Mutating a helical minibinder against a citrate lyase acyl carrier protein

The target is the citrate lyase acyl carrier protein of Propionibacterium acidifaciens.

Target sequence: MSAVNAGSQLSGDVLVEIRSSSSVSVRVISPLGDQAERLIRELVNETLTQRGIDNVRIKILDNAASEWAVRARLATAFRRWREQGAPHD

Starting binder: DLRAKVQALKTQAEDFTVLKEELSDDLDDDEERSVLASLAELMRKIDDTEAKIDDGDETTARAELSSAKRALRRLESIFQRRLRRKRRRRQ

Here is the predicted structure of the unmutated complex.
């Protein structure tokens, strides 16, 4: 299955990649280190729980994005992933 | 480089529109109006930046890009104030 993405690795941005998987996997990489990675991972896991999603592999390449930039990119990435998984026509 | 930066900002603004739609039940009418006004301002500044890039006026384009980034931070502050209000009611 093709991955979907939103965002970029430019300064102040974040690149989000989502692909379907048999289980949940969240990988976060940030130049700001482990604490920033943990906070972003927690945000992603909260979103997955709220939406009842348990079948994705998510990779996040952060470059000092604000919390709201991360939330915005996730919103689009999840929308694209859901649209990709819509019933085949 | 400068075109890549403004393109990334443009897609960020589009993604904030998606985020607003997903949070619409959490926003009152005044908050939604403020978000829409901030998004319109941000898009105008992005358009201005693109125009200056197209004209080859790099100095002005960089100033306009900085102005657009400030508009984005103002948009973010609206969402942040809403989240703080929600957290206080939770307690």
């Amino acid at each position: 299955m093709s991955a979907v993405n939103a965002g970029s690795q430019l300064s102040g941005d974040v690149l989000v990649e989502i692909r379907s998987s048999s289980s949940v996997s969240v990988r976060v990489i940030s130049p700001l280190g482990d604490q920033a990675e943990r906070l972003i991972r927690e945000l992603v896991n909260e979103t997955l729980t709220q939406r009842g999603i348990d079948n994705v592999r998510i990779k996040i390449l952060d470059n000092a994005a604000s919390e709201w930039a991360v939330r915005a990119r996730l919103a689009t990435a999840f929308r694209r992933w859901r649209e990709q998984g819509a019933p085949h026509d | 480089d400068l075109r890549a930066k403004v393109q990334a900002l443009k897609t960020q603004a589009e993604d904030f529109t998606v985020l607003k739609e997903e949070l619409s039940d959490d926003l009152d009418d005044d908050e939604e109006r403020s978000v829409l006004a901030s998004l319109a301002e941000l898009m105008r500044k992005i358009d201005d930046t693109e125009a200056k890039i197209d004209d080859g006026d790099e100095t002005t384009a960089r100033a306009e890009l900085s102005s657009a980034k400030r508009a984005l931070r103002r948009l973010e502050s609206i969402f942040q104030r809403r989240l703080r209000r929600k957290r206080r009611r939770r307690q």

Every structure and every effect on binding described here is a computed prediction, not a measurement.

Mutant 1. In the binder, Q12 hydrogen-bonds to target D13 and lies against target R73, while E76 hydrogen-bonds to target S66 and rests on target W68. What do Q12->E and E76->L do?

Result: The predicted effect is strongly negative, with no reliable placement of the binder, so the starting binder remains the working design. Glutamate may be repelled by target D13, and leucine cannot keep the hydrogen bond to target S66.

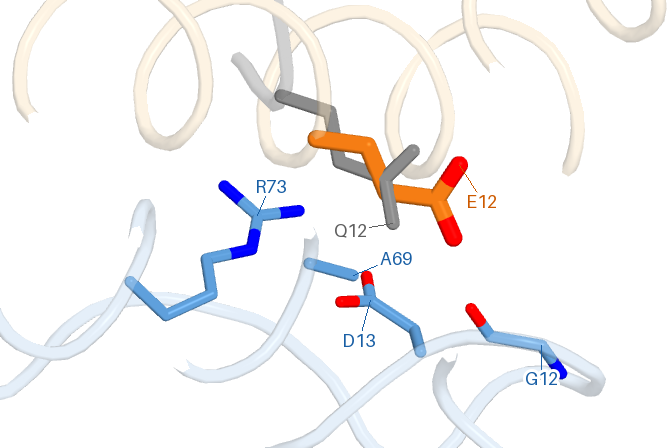
Q12->E overlaid on the earlier pose near target D13 and R73, with the old side chain gray, the new one orange and target residues blue. Throughout, dashed lines are the polar contacts of just the one model drawn; only those that persist from model to model count as bonds in the text.

Mutant 2. On the binder's first helix, A8 makes a backbone hydrogen bond with target R73, and F16 covers target W68, A69 and A72. How does A8->L with F16->L compare?

Result: It ranks much lower and is dropped. L8 meets target L10 and D13 but loses the bond to R73, and L16 reaches only target A72. Binder Q12 also trades its contacts for a hydrogen bond to the backbone of target G12. Leucine may be too small to replace the ring at 16, though either mutation could be responsible.

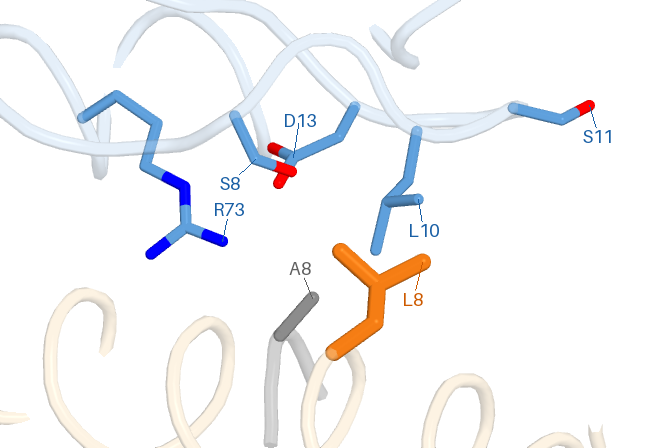
A8->L with target L10, D13 and R73.

Mutant 3. Binder A4 grazes target L10, F16 sits on the patch around target W68, and E22 forms a salt bridge with target R51. What follows from A4->P, F16->P and E22->N?

Result: The set is predicted to be highly deleterious, and no dependable complex emerges. Proline lacks the backbone NH that a helix needs, so it probably disrupts the first helix, especially midway along at 16.

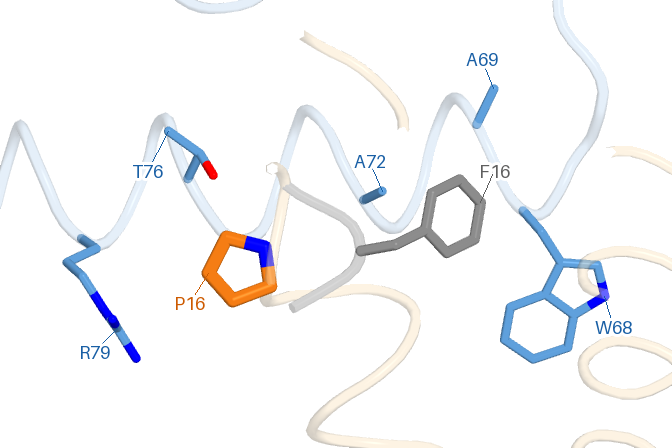
F16->P overlaid on the earlier pose near target W68, A69 and A72.

Mutant 4. Binder L19 nestles among target W68, R71, A72 and A75, and E21 pairs with the charge of target R79. What is the effect of L19->F and E21->Q?

Result: This mutant is predicted to bind far more weakly and is set aside. F19 keeps the leucine's neighbours except target A75, and Q21 makes no lasting contact. A poorly fitting ring, the lost salt bridge, or both could explain the fall.

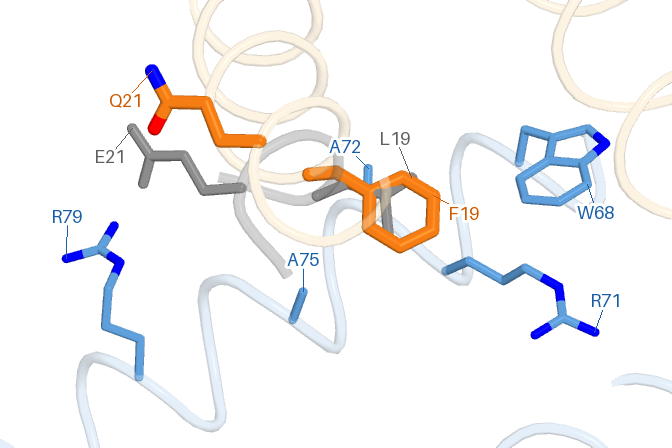
L19->F and E21->Q with target W68, R71, A72, A75 and R79.

Mutant 5. Binder T11 hydrogen-bonds to target R73. On the third helix, F79 leans on target W68, and R82 has no regular partner on the target. How do T11->S, F79->L and R82->W fare?

Result: The mutant ranks higher and becomes the working design. S11 keeps the bonds to target R73, L79 still touches target W68, and W82 now joins it there. Binder Q12 adds a hydrogen bond to the backbone of target G12. Fuller burial of the target's tryptophan is a plausible reason, but no mutation is tested alone.

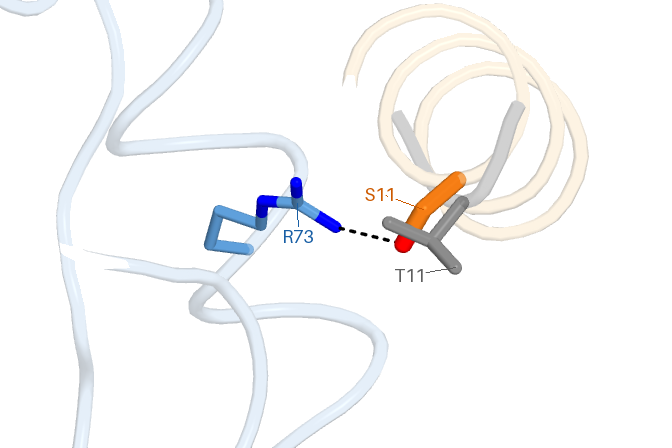
T11->S beside target R73.

Mutant 6. Binder D15 forms a salt bridge with target R73 and a hydrogen bond to target T76. V18 contacts target A75 and R79, and L79 contacts target W68. What happens with D15->A, V18->L and L79->A?

Result: The predicted effect is severely negative, and the binding mode becomes uncertain. Alanine can supply neither the aspartate's polar bonds nor the leucine's bulk, so both helices may lose their grip together.

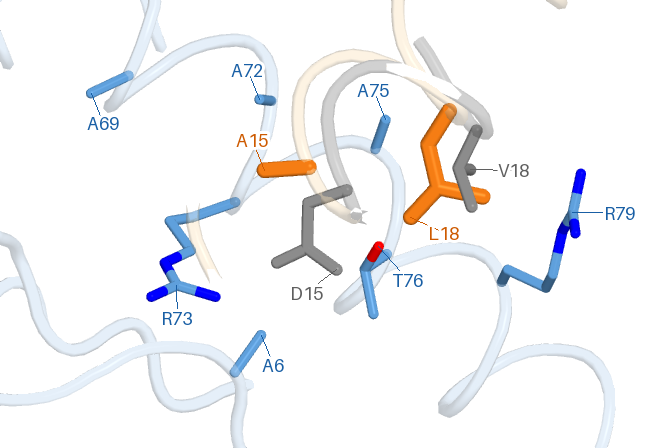
D15->A and V18->L overlaid on the earlier pose near target R73, A75, T76 and R79.

Mutant 7. Binder L79 and W82 both press against target W68. What comes of L79->Y and W82->T?

Result: Binding is predicted to be much weaker, and the working design stands. Y79 still contacts target W68, but T82 does not. This fits a useful role for the large ring at 82, although the tyrosine's bulk and hydroxyl could also carry a cost.

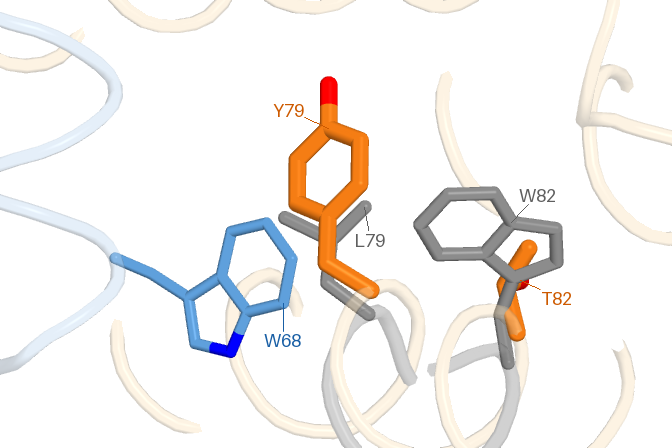
L79->Y and W82->T around target W68.

Mutant 8. Binder V18 and L19 share target A75, and both L19 and L79 touch target W68. Where does enlarging them with V18->L, L19->Y and L79->Y lead?

Result: The mutant ranks far lower, without a trustworthy docked structure. The target's helix, with its small alanines, probably lies too close to accept so much extra volume. Both aromatic replacements at 19 have now accompanied large predicted losses.

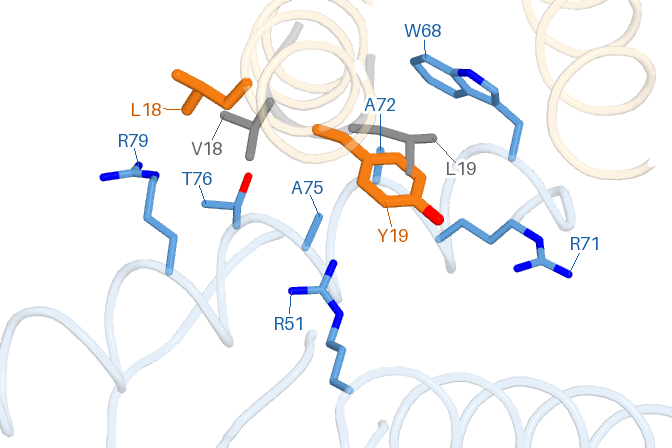
L19->Y and V18->L with target W68, R71, A72 and A75.

Mutant 9. Binder F16, E76 and L79 all border target W68, and E76 also hydrogen-bonds to target S66. What do F16->I, E76->M and L79->T do?

Result: They are predicted to be very deleterious, leaving the binder's position unresolved. Isoleucine and threonine branch close to the backbone and offer less surface to the tryptophan, while methionine is a poor hydrogen-bond partner. Any of these could contribute.

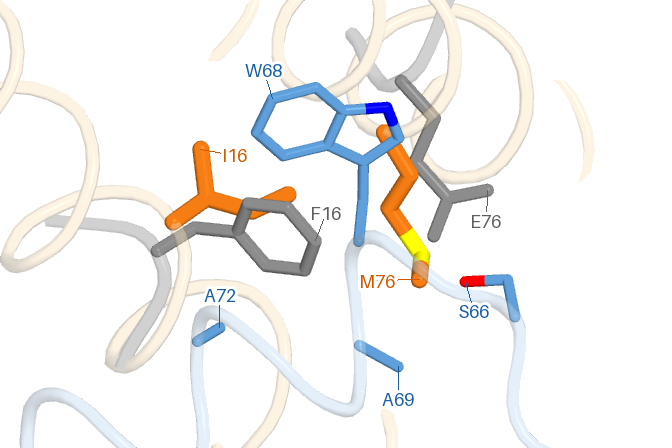
F16->I and E76->M overlaid on the earlier pose near target S66, W68 and A69.

Mutant 10. In the current working design, E22 only brushes target R51, A75 and R79, L79 rests on target W68, and Q80 hydrogen-bonds to that tryptophan. How do E22->N, L79->V and Q80->R compare?

Result: The ranking drops sharply, and the predicted arrangement is unreliable. Removing an acid and adding a base may suit this arginine-rich face badly, and valine may cover target W68 less well.

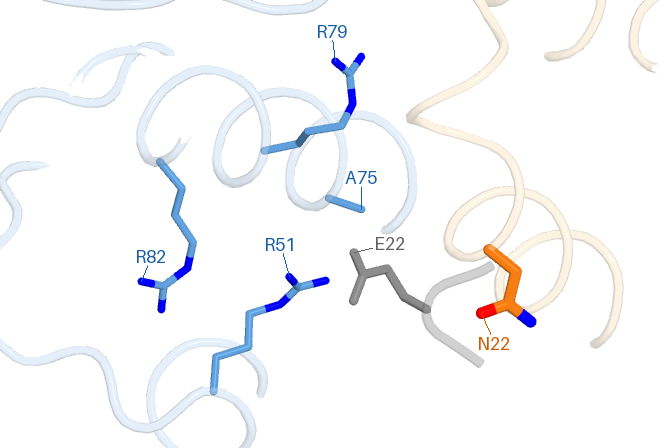
E22->N with target R51, A75 and R79.

Mutant 11. Binder D15 bonds to target R73 and T76, E76 bonds to target S66, and L79 touches target W68. What is the outcome of D15->Y, E76->T and L79->F?

Result: Much weaker binding is predicted, with no well-defined complex, so mutant 5 remains the working design. The starting binder accommodated F79, which shifts suspicion to the others: tyrosine puts a bulky neutral ring where a salt bridge was, and threonine may not reach target S66.

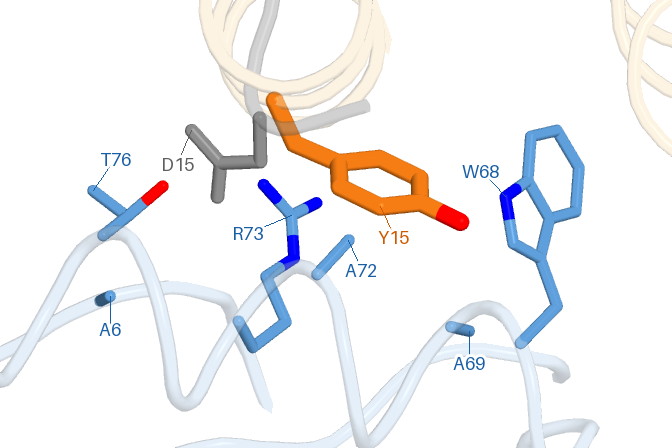
D15->Y with target A72, R73 and T76.

Mutant 12. Binder Q12 hydrogen-bonds to target D13 and the backbone of target G12, and lies along target R73. E64, on the third helix, makes no steady contact with the target. What do Q12->L and E64->K bring?

Result: The pair is predicted to be beneficial and is carried forward as the working design. L12 gives up the hydrogen bonds and settles against target A69 and R73, while K64 stays clear of the target. The site may prefer a nonpolar side chain, but an indirect effect of K64 cannot be excluded.

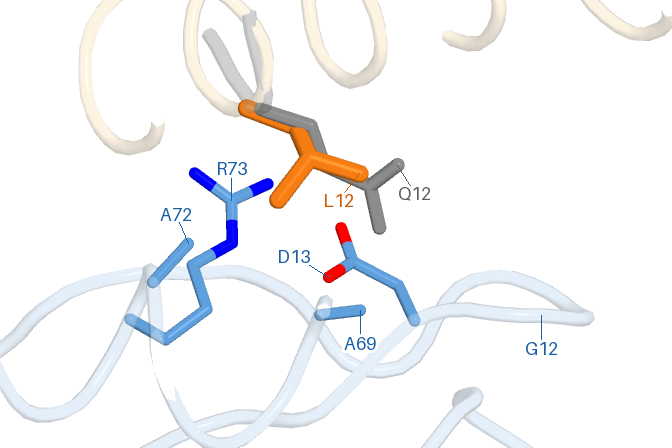
Q12->L with target G12, D13, A69 and R73.

Mutant 13. Binder I53, on the second helix, and L72, on the third, have no consistent target contacts, while L83 lies on target W68. How do I53->V, L72->Q and L83->R fare?

Result: They are predicted to be neutral and are not kept. V53 stays off the interface, and Q72 skims target S66 and A69. R83 still contacts target W68 and forms salt bridges with target E46 and E67. Its closeness to the positive target R71, and binder F16's loss of target A69, may offset those gains.

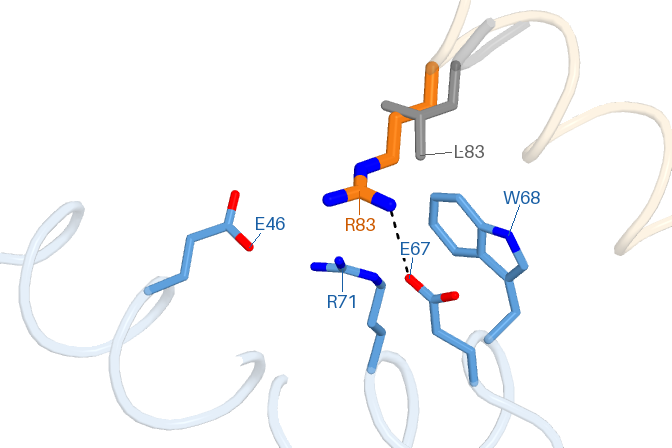
L83->R with target E46, E67, W68 and R71.

Mutant 14. Binder A4 lightly touches target L10, and E76 bonds to target S66 while resting on target W68. What changes with A4->K and E76->N?

Result: The ranking is about the same, so the working design stays. K4 makes fuller contact with target L10, and N76 keeps the glutamate's partners. Position 76 appears not to need a charge when the hydrogen bond survives.

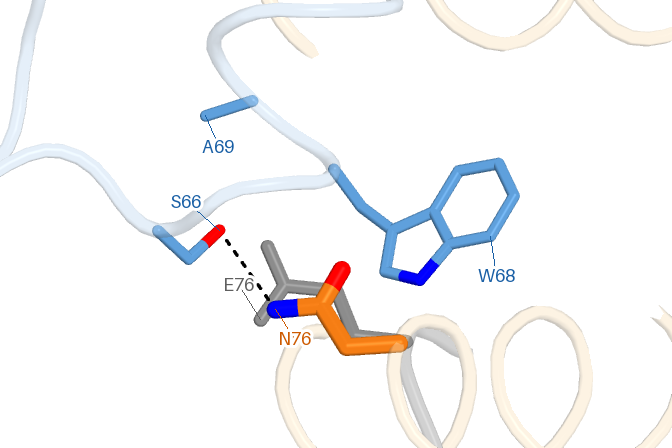
E76->N with target S66, W68 and A69.

Mutant 15. Binder L19 fits among target W68, R71, A72 and A75, and E76 engages target S66 and W68. What is the effect of L19->I and E76->D?

Result: The predicted effect is negative, and the mutant is discarded. I19 loses target R71 and A75, and binder V18 comes away from target A75 and R79. D76 keeps its partners and adds a bond to the backbone of target W68. Elsewhere, binder L23, Q80 and R87 gain contacts with target W68, E67 and E46, respectively. The looser fit around target A75 seems the likelier cause, suggesting that shape matters at 19 even between isomers.

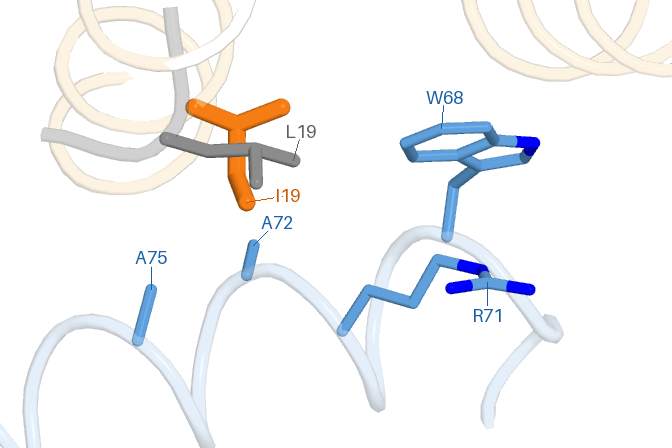
L19->I with target W68, R71, A72 and A75.

Mutant 16. Binder E22 now forms a salt bridge with target R51 and touches target A75, while L83 contacts target W68. How does E22->D with L83->K compare?

Result: Predicted binding is essentially unchanged, and neither mutation is retained. D22 pairs with target R51 and R79. K83 stays on target W68 and pairs with target E67 but, like arginine before it, approaches target R71. Exposed salt bridges compete with water, which may limit their value.

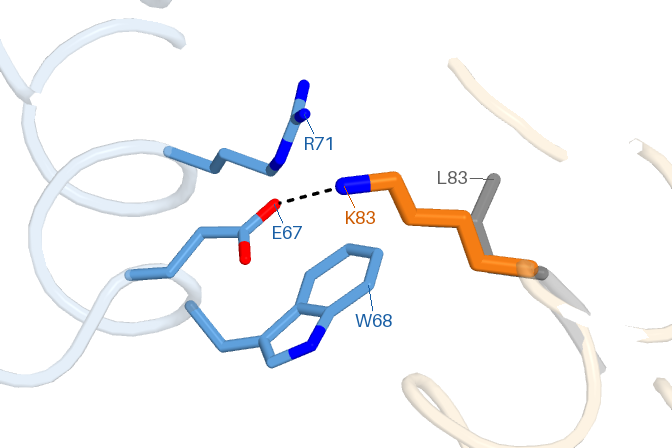
L83->K with target E67, W68 and R71.

Mutant 17. Binder L12 lies against target A69 and R73, and E22 pairs with target R51. What do L12->A and E22->D do?

Result: The predicted effect is neutral, leaving the working design in place. A12 only just reaches target R73, and D22 again bridges target R51 and R79. Unless the aspartate compensates, leucine's bulk matters little, so the gain in mutant 12 may owe more to losing glutamine or to K64.

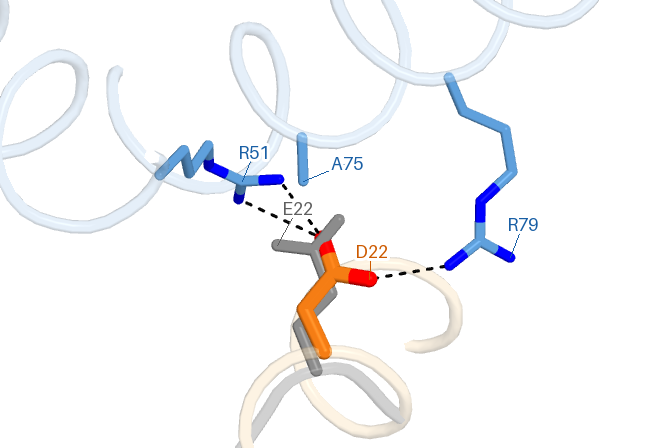
E22->D with target R51, A75 and R79.

Mutant 18. Binder K5 has marginal contact with target L10, and S11 hydrogen-bonds to target R73. What follows from K5->V and S11->Y?

Result: The mutant ranks about level and is not adopted. V5 remains marginal, and Y11 gives up the hydrogen bonds, merely grazing target R73. Those bonds seem dispensable in this setting.

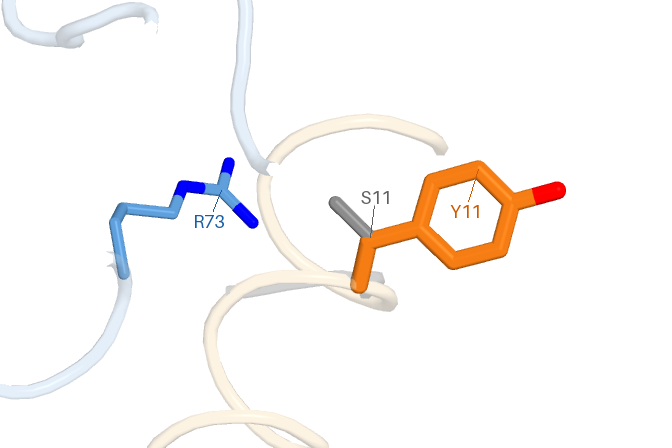
S11->Y beside target R73.

The best design overall is mutant 12, carrying T11->S, Q12->L, E64->K, F79->L and R82->W. It ranks far higher than the starting binder, and its interface is predicted with confidence.

Final binder: DLRAKVQALKSLAEDFTVLKEELSDDLDDDEERSVLASLAELMRKIDDTEAKIDDGDETTARAKLSSAKRALRRLESILQRWLRRKRRRRQ

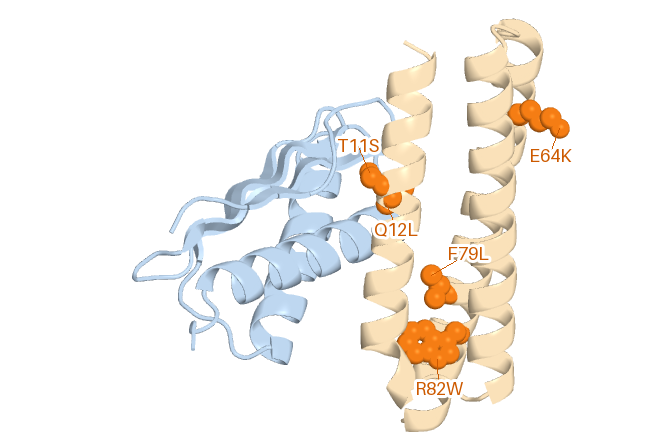
The final complex, with the target pale blue, the binder pale orange and side chains that differ from the start as orange spheres.

The predictions favor a binder that surrounds target W68 and lies closely along the helix bearing target A69, A72 and A75. On the binder's first helix, that means an aromatic F16, a small V18 and leucine specifically at 19, with D15 bonded to target R73 and T76. An acid at 22, either glutamate or aspartate, suits target R51, and a nonpolar leucine or alanine serves at 12. On the third helix, the favored arrangement has L79 and W82 against target W68, Q80 hydrogen-bonded to it, and glutamate or asparagine at 76 to bond with target S66. Binder position 83 accepts leucine or a long basic side chain, and 4, 5 and 11 tolerate change.

The predictions argue against prolines in the first helix, aromatic or beta-branched residues at 19, losing the ring at 16 or the acid at 15, shrinking 79 below leucine, and nonpolar residues at 76. Because these mutations all came in groups, each preference is an inference from the overall pattern.